Substitutions in a minibinder against a Bilophila di-iron protein

A lone tryptophan marks one end of a helical binding site on the iron-sulfur cluster repair di-iron protein from Bilophila. A 63-residue minibinder is modelled against this site. All structures and binding outcomes here come from computation, and none has been measured.

Target sequence: MQNKWHEHSVGNIVVNFPLSSAIFRAAGIDYCCGGGRLLGEVIKEQRLVDSNIYKALDELAARTEKPAEPFSEMSAERLVEFILTKHHSYLWGVLPEAHELIVNVLKAHGRRHPELYDVYKLFGQLSHEMEPHLIREETELFPAIANSEAKEHCQALVHILEEEHEAAGTLLKKLRHATNDYSVPCDGCDTFRELYKKLTEIEEDTLQHYHLENNILFKKILA

Starting binder: MSRATRKRREVRRNRREHYEEFIEVLESLPEDDPFSPEDIEEFRQNAEKQFKKSESDELLRPR

Predicted complex (target, then binder):
């Protein structure tokens, strides 16, 4: 089969087929910050030629029904509302909860699991990047969108925010590495499992959150 | 008080509390702990640097 996906950007594939994000994440393909790259180039560069990515995308496309209101068809204002109520609300709640859980797991398991000190350091860096980032979006960019401010002002904010997204993406990759893909050790208790489950959920939420911003919202407001 | 001002205050409080809790973990390590004194000092300095950096963050400064 001719691969119809080869010349499409990874970000646009996820825009049109949202469930493809799971395929890309499992393959280690950055669709949120690296979404402008062509899939064929990514597969070659990451040595994924023998993978079943094209087949999985074909199967997804064959069975996917379009949602009633795709994110790409939402107005910028409606998409901002969704991001605030789904992603910002989640992160404001979960970031302090995860920090408390890391400290508790360190107390119980830190002697036998020195990698947890790396987890503390990396998560601290991540939350310290994310919290001011959320504030900048909520106090600067989103109000600028709501007030229909000049495109040049929004463009300057978007440039800063995209760099912050890339920095967070790097920290998420380091955190995944430090946790060995969020694998709970065999002597891990329920709190250890809850921690890694929560970190996994934070990664999933952040990747979707930044995808919606980079590949949809920012494109809409700068078009 | 605006929502943004409330968020900034909450972030600063949480960061101080989390930093203090982590220092308490380091201070409670037993004398036979397998970490070297150099390792423990590195953990302490990393946490302090991270906390002090956040106190100077312009987006988090109080009003």
């Amino acid at each position: 089969m001719q691969n119809k996906w080869h010349e499409h950007s990874v970000g646009n594939i996820v825009v049109n087929f949202p469930l493809s994000s799971a395929i890309f994440r499992a393959a280690g393909i950055d669709y949120c910050c690296g979404g402008g790259r062509l899939l064929g180039e990514v597969i070659k560069e990451q040595r994924l030629v023998d993978s079943n990515i094209y087949k999985a995308l074909d199967e997804l496309a064959a069975r996917t029904e379009k949602p009633a209101e795709p994110f790409s068809e939402m107005s910028a204002e409606r998409l901002v509302e969704f991001i605030l109520t789904k992603h910002h609300s989640y992160l404001w709640g979960v970031l302090p909860e995860a920090h408390e859980l890391i400290v508790n797991v360190l107390k119980a398991h830190g002697r036998r699991h020195p990698e947890l000190y790396d987890v503390y350091k990396l998560f601290g860096q991540l939350s310290h990047e994310m919290e001011p980032h959320l504030i900048r979006e909520e106090t600067e960019l989103f109000p600028a969108i709501a007030n229909s401010e000049a495109k040049e002002h929004c463009q300057a904010l978007v440039h800063i925010l995209e760099e912050e997204h890339e920095a967070a993406g790097t920290l998420l990759k380091k955190l995944r590495h430090a946790t060995n893909d969020y694998s709970v050790p065999c002597d891990g208790c329920d709190t250890f499992r809850e921690l890694y489950k929560k970190l996994t959920e934070i990664e999933e939420d952040t990747l979707q959150h930044y995808h919606l911003e980079n590949n949809i919202l920012f494109k809409k407001i700068l078009a | 008080m605006s929502r943004a001002t409330r968020k900034r205050r909450e972030v600063r409080r949480n960061r101080r509390e989390h930093y203090e809790e982590f220092i308490e973990v380091l201070e409670s390590l037993p004398e036979d702990d397998p970490f070297s004194p150099e390792d423990i000092e590195e953990f302490r300095q990393n946490a302090e640097k991270q906390f002090k950096k956040s106190e100077s963050d312009e987006l988090l400064r109080p009003r």

Each step is compared with the working design, the best so far. Substituted residues belong to the binder, and their contact partners to the target.

The first step, p.Gln50Leu, replaces a second-helix glutamine that hydrogen-bonds to the target's Lys121 backbone and lies against Gly124 and His128. It is predicted to be severely damaging. No reliable pose emerges, possibly because leucine cannot make that hydrogen bond.

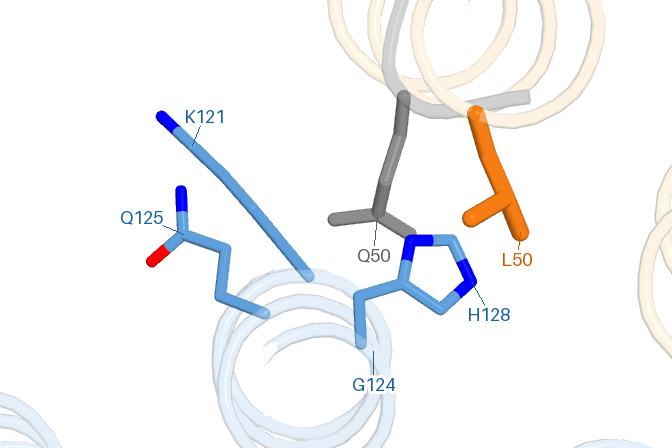
Binder p.Gln50Leu overlaid on the earlier pose near Lys121, Gly124 and His128, with the old side chain gray, the new one orange and target residues blue. Each close-up shows one of several predicted models, with close polar atoms joined by dashes; the description keeps to bonds found in a majority of the models.

Next, p.Glu21Gln and p.Leu26Phe alter first-helix residues that graze Val103 and rest on Tyr117, respectively. The modelled interface deteriorates sharply. Gln21 now packs against Val103 and Phe26 keeps Tyr117, while distant binder Leu60 leaves Pro132. The larger ring may shift the binder, but neither substitution is isolated.

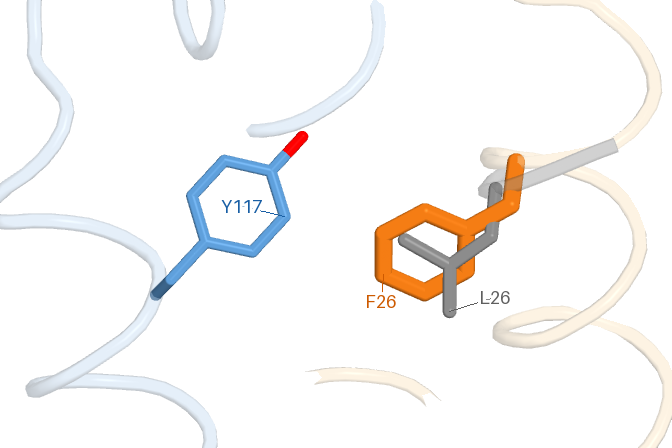
Binder p.Leu26Phe beside target Tyr117.

The pair p.Arg8Ala and p.Phe22Arg changes an arginine lying on Ile135 and a ring nestled among Leu106, Tyr117 and Tyr120. By the model, this variant is far less likely to bind. Its placement is uncertain. A charge in that hydrophobic patch is a plausible cause, as is the lost cover on Ile135.

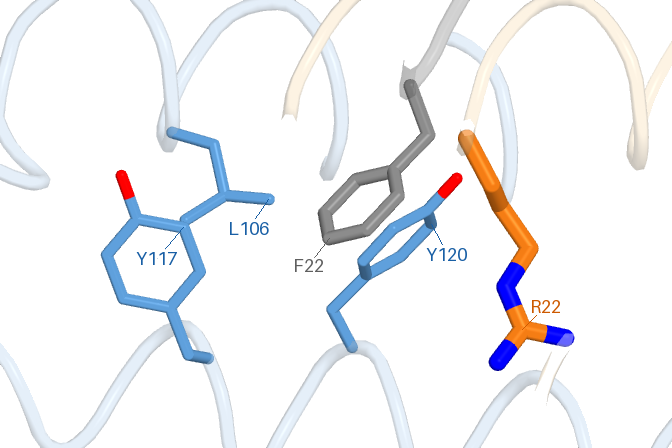
Binder p.Phe22Arg among target Leu106, Tyr117 and Tyr120.

Binder Arg15 forms a salt bridge with Glu131, packs against His128 and hydrogen-bonds to its backbone, while loop residue Pro30 brushes Arg111. Combining p.Arg15Gln with p.Pro30Tyr is predicted to be harmful. Gln15 keeps only His128 packing and a neutral hydrogen bond to Glu131, and Tyr30 finds no lasting partner. Binder Asp32 also loses its salt bridge to Arg111, so two missing charge pairs may outweigh some new packing nearby.

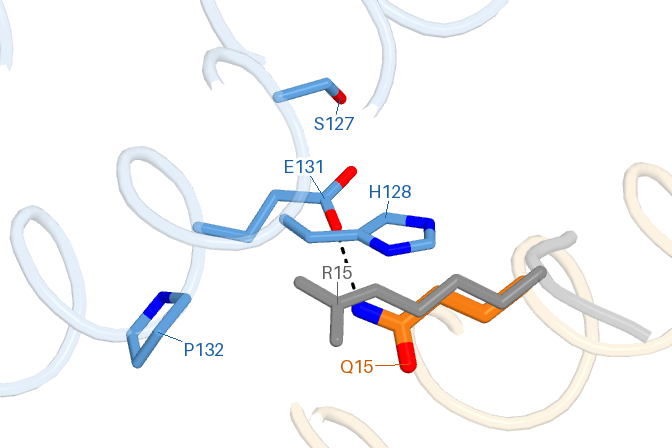
Binder p.Arg15Gln near target His128 and Glu131.

The following step couples p.Lys7Arg, where lysine lies on Trp92, with p.Gln50Leu, again replacing the glutamine bonded to Lys121. The modelled interface improves, and this becomes the working design. Arg7 stays on Trp92, and Leu50 covers Gly124, Gln125 and His128. Binder Arg15 gains another hydrogen bond to His128, Pro34 meets Arg111, and Asn46 meets Lys121. Since Leu50 alone fares badly, it appears to depend on Arg7, whose flat guanidinium group may stack better on tryptophan. Arg7 is not tested alone.

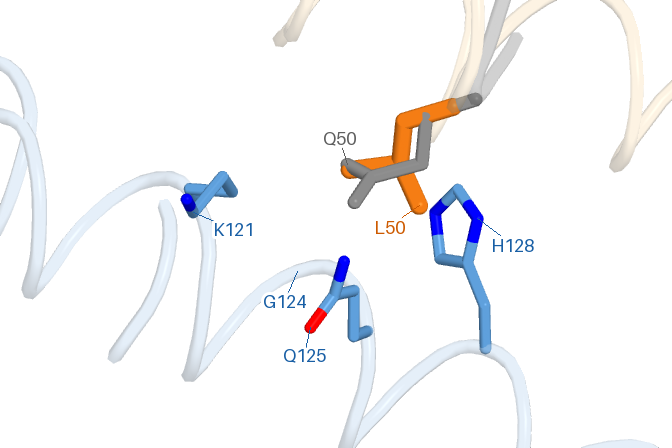
Binder p.Gln50Leu beside target Lys121, Gly124, Gln125 and His128.

With p.Leu50Ala, the side chain covering Gly124, Gln125 and His128 shrinks to a methyl group. This is predicted to diminish binding. Alanine hardly reaches His128, and the new Arg15 and Asn46 contacts disappear. Glycine has no side chain, so the binder probably must supply the bulk here.

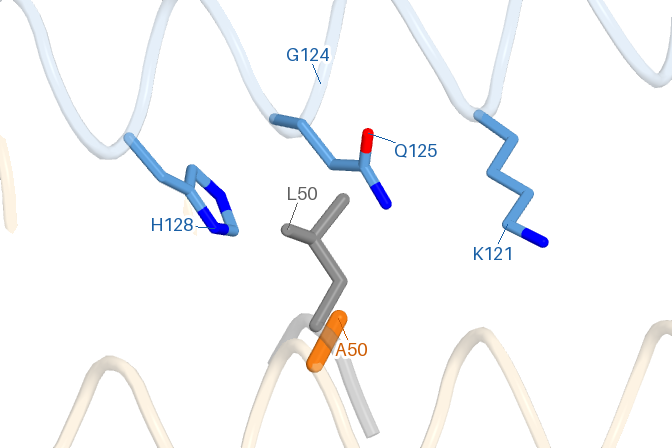
Binder p.Leu50Ala near target Gly124, Gln125 and His128.

In the binder's tail, p.Leu60Lys replaces a leucine that now only skims Ile135. The predicted effect is very harmful, leaving no dependable pose. A charge may suit this nonpolar spot poorly, though so faint a contact hardly explains the loss.

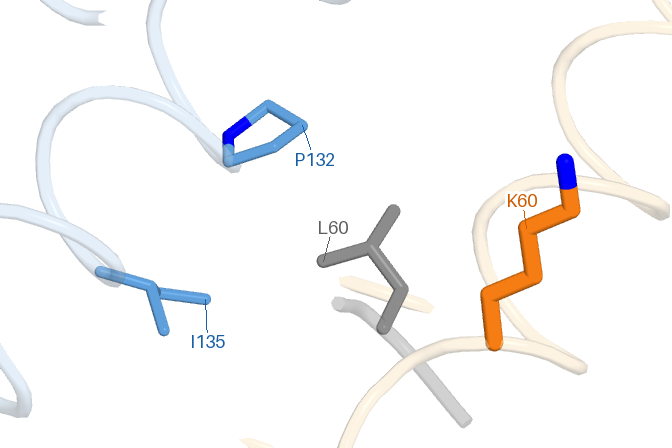
Binder p.Leu60Lys overlaid on the earlier pose near target Pro132 and Ile135.

At the same light contact with Ile135, p.Leu60Val substitutes a shorter hydrophobic residue. It too is predicted to be highly damaging, and the binder has no settled placement. Charge cannot explain both results, so leucine's shape may matter, perhaps to the tail's own conformation.

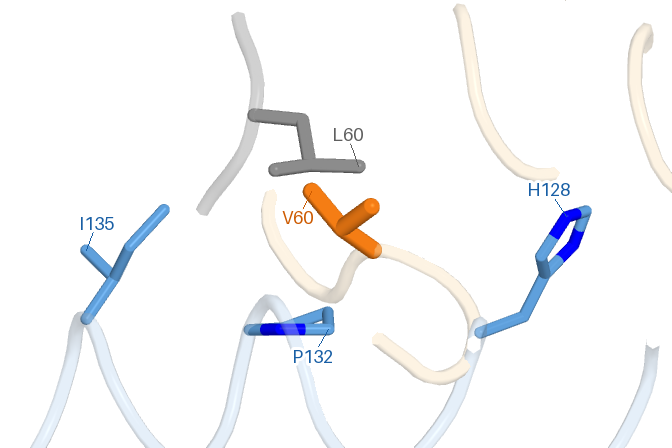
Binder p.Leu60Val overlaid on the earlier pose near target His128, Pro132 and Ile135.

On the first helix, p.Val11Ser changes a residue packed against Trp92 and Glu131. The variant is much less likely to bind, by the model. No convincing complex forms, probably because small, polar serine cannot replace valine's nonpolar surface against the tryptophan.

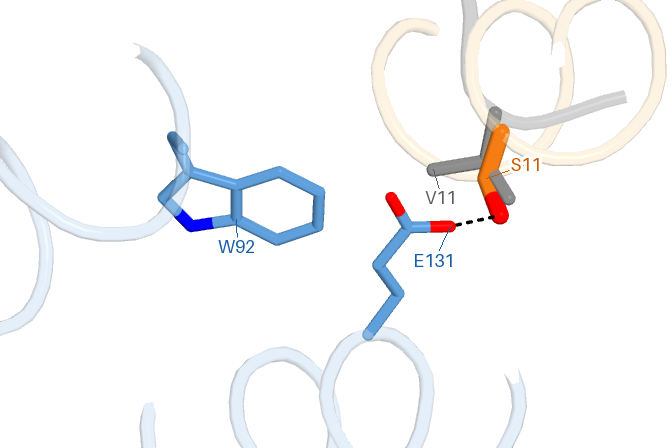
Binder p.Val11Ser beside target Trp92 and Glu131.

The substitution p.Leu59Phe enlarges a tail residue resting on Pro132 and Arg136. It is predicted to be tolerated, without a gain, and is not kept. The ring adds Ile135 to those contacts while binder Asp57 loses Pro132, changes that may cancel.

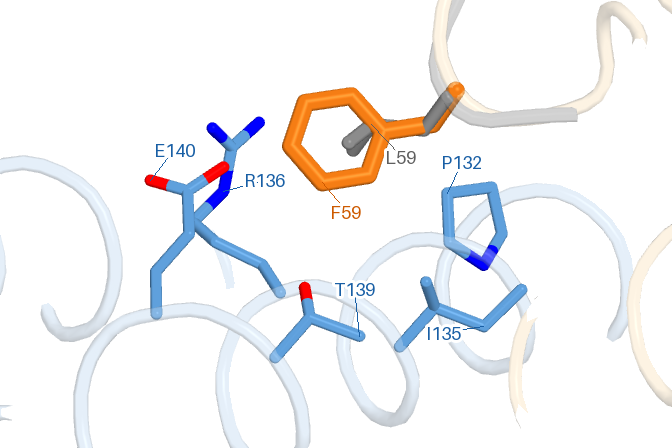
Binder p.Leu59Phe near target Pro132, Ile135 and Arg136.

Together, p.Arg7Met and p.Tyr19Ile replace the arginine on Trp92 and a tyrosine just touching Tyr120. They are predicted to diminish binding greatly, with no trustworthy pose. Losing a cation against tryptophan fits the earlier inference, but isoleucine could also disturb the binder's own packing.

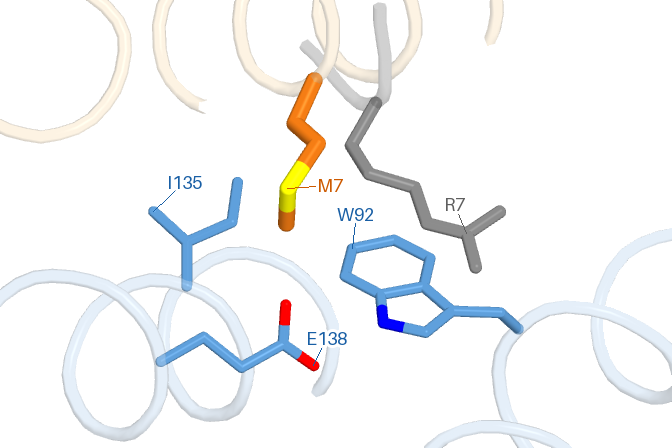
Binder p.Arg7Met near target Trp92, Ile135 and Glu138.

Binder Asp32 holds Arg111 through a salt bridge and a backbone hydrogen bond, and Ala47 sits against Tyr120. With p.Asp32Glu and p.Ala47Val, the modelled interface deteriorates drastically. The binder's position becomes unclear. Both substitutions preserve chemistry but add size, suggesting that at least one site has little spare room.

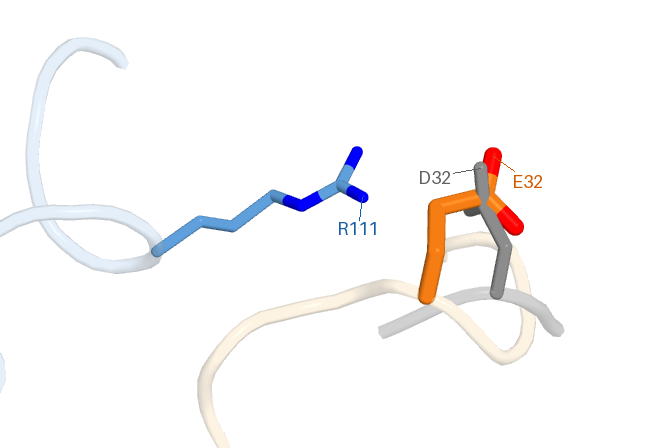
Binder p.Asp32Glu overlaid on the earlier pose beside target Arg111.

The step p.Glu21Asp shortens an acidic residue that grazes Val103. It is predicted to be harmless but no better, and is set aside. Aspartate remains equally peripheral, which may explain the indifference, although binder Arg15 loses one hydrogen bond to His128.

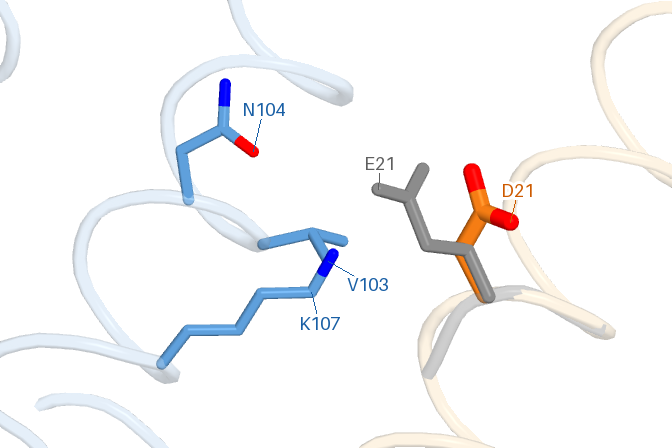
Binder p.Glu21Asp near target Val103, Asn104 and Lys107.

In p.Pro34Trp with p.Leu59Gln, the outgoing proline lies on Arg111 and the leucine on Pro132 and Arg136. The model makes this pair far less likely to bind. It yields no credible pose. Exchanging a rigid proline for bulky tryptophan could reshape the loop, though this step cannot separate the substitutions.

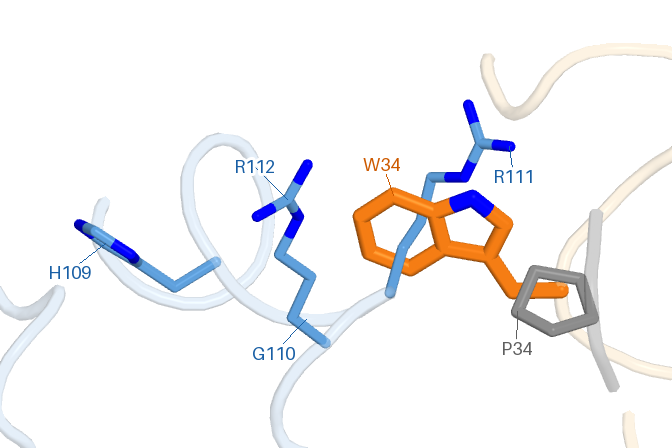
Binder p.Pro34Trp overlaid on the earlier pose near target Gly110 and Arg111.

Midway along the first helix, p.His18Tyr replaces a histidine touching Pro96 and His99. This is predicted to be advantageous and is carried into the working design. Tyrosine packs against His99, Ile102, Val103, Tyr120 and Gly124 and hydrogen-bonds to the Tyr120 backbone, while binder Asn14 takes over Pro96. The longer side chain apparently fills a groove between two target helices and finds a polar partner there.

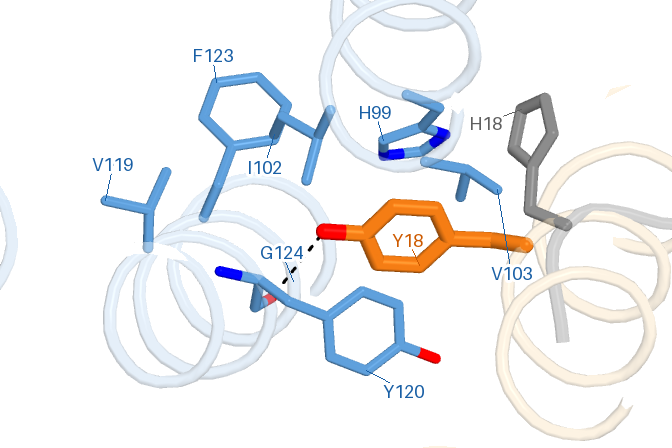
Binder p.His18Tyr among target His99, Ile102, Val103, Tyr120 and Gly124.

Then p.Val25Ile and p.Asn46Glu alter residues lying against Lys107 and Lys121, respectively. The pair is predicted to be strongly damaging. Ile25 moves to Leu106, and Glu46 scarcely touches Lys121 despite their opposite charges. Other contacts form, including binder Glu21 with His99, but Tyr18 loses Ile102 and Val103, suggesting that the helix shifts out of the groove.

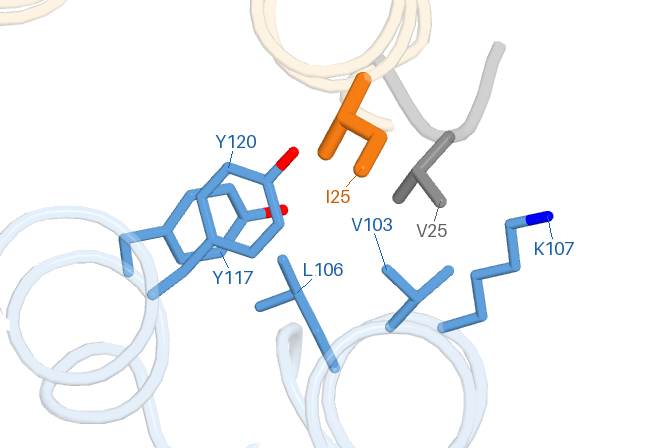
Binder p.Val25Ile near target Leu106 and Lys107.

Another step combines p.Val25Ile, at the Lys107 contact, with p.Tyr18Glu, which removes the ring between His99 and Tyr120. The modelled interface deteriorates severely, leaving no reliable pose. A carboxylate probably suits this largely hydrophobic groove poorly, although Ile25, common to both recent setbacks, may contribute.

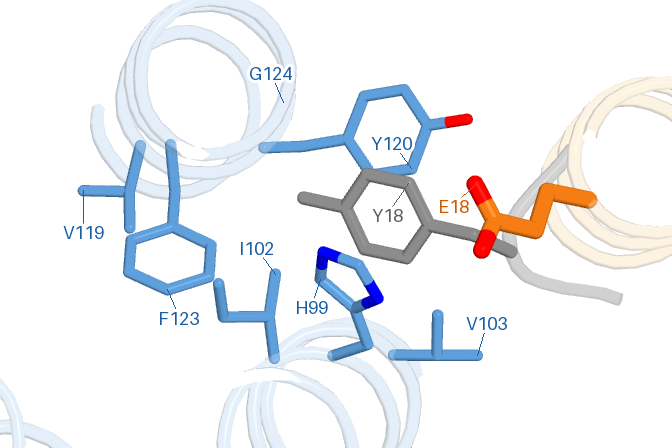
Binder p.Tyr18Glu overlaid on the earlier pose near target His99, Ile102, Val103 and Tyr120.

On its own, p.Leu59Gln replaces the leucine on Pro132 and Arg136. It is predicted to be tolerated, with no advantage, and is not adopted. Glutamine keeps both contacts and hydrogen-bonds to Glu140, as suits a partly exposed position. This points to p.Pro34Trp in the earlier pair, though that variant also lacks Tyr18.

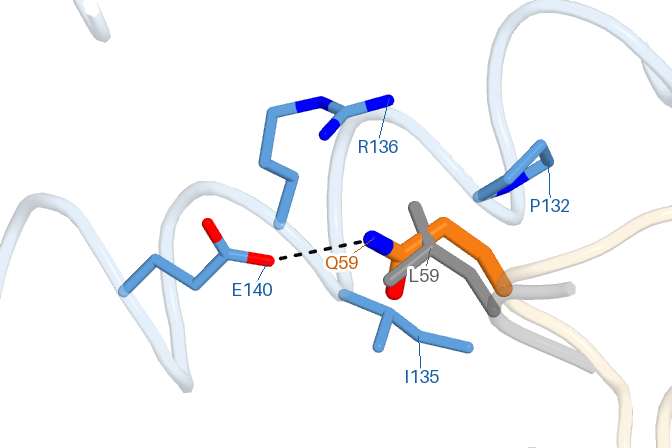
Binder p.Leu59Gln near target Pro132, Arg136 and Glu140.

The best design overall carries p.Lys7Arg, p.His18Tyr and p.Gln50Leu. Its interface is modelled with confidence, and it is predicted to be far more likely to bind than the starting design.

Final binder: MSRATRRRREVRRNRREYYEEFIEVLESLPEDDPFSPEDIEEFRQNAEKLFKKSESDELLRPR

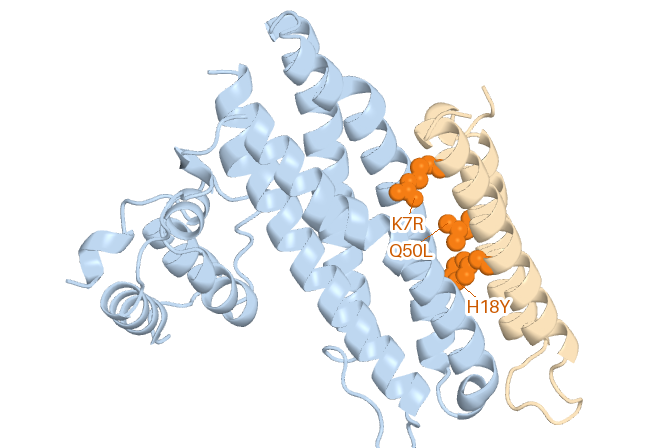
The final complex, with the target pale blue, the binder pale orange and side chains that differ from the start as orange spheres.

For this target, the predictions favor a binder helix that lays arginine at position 7 and valine at 11 against Trp92, and sets tyrosine at 18 into the groove between His99 and Tyr120. Position 50 wants leucine's bulk over Gly124, provided Arg7 accompanies it. Evidence from paired substitutions, which is less certain, supports Arg15 opposite Glu131, Phe22 among Leu106, Tyr117 and Tyr120, and a loop presenting Asp32 and Pro34 to Arg111.

The predictions disfavor serine at 11, alanine at 50, and lysine or valine in place of Leu60. They also caution against charges at 18 and 22 and added bulk at 25, 26, 34 and 47, each tested only in combination. Position 21 accepts aspartate and position 59 accepts phenylalanine or glutamine, with no predicted gain.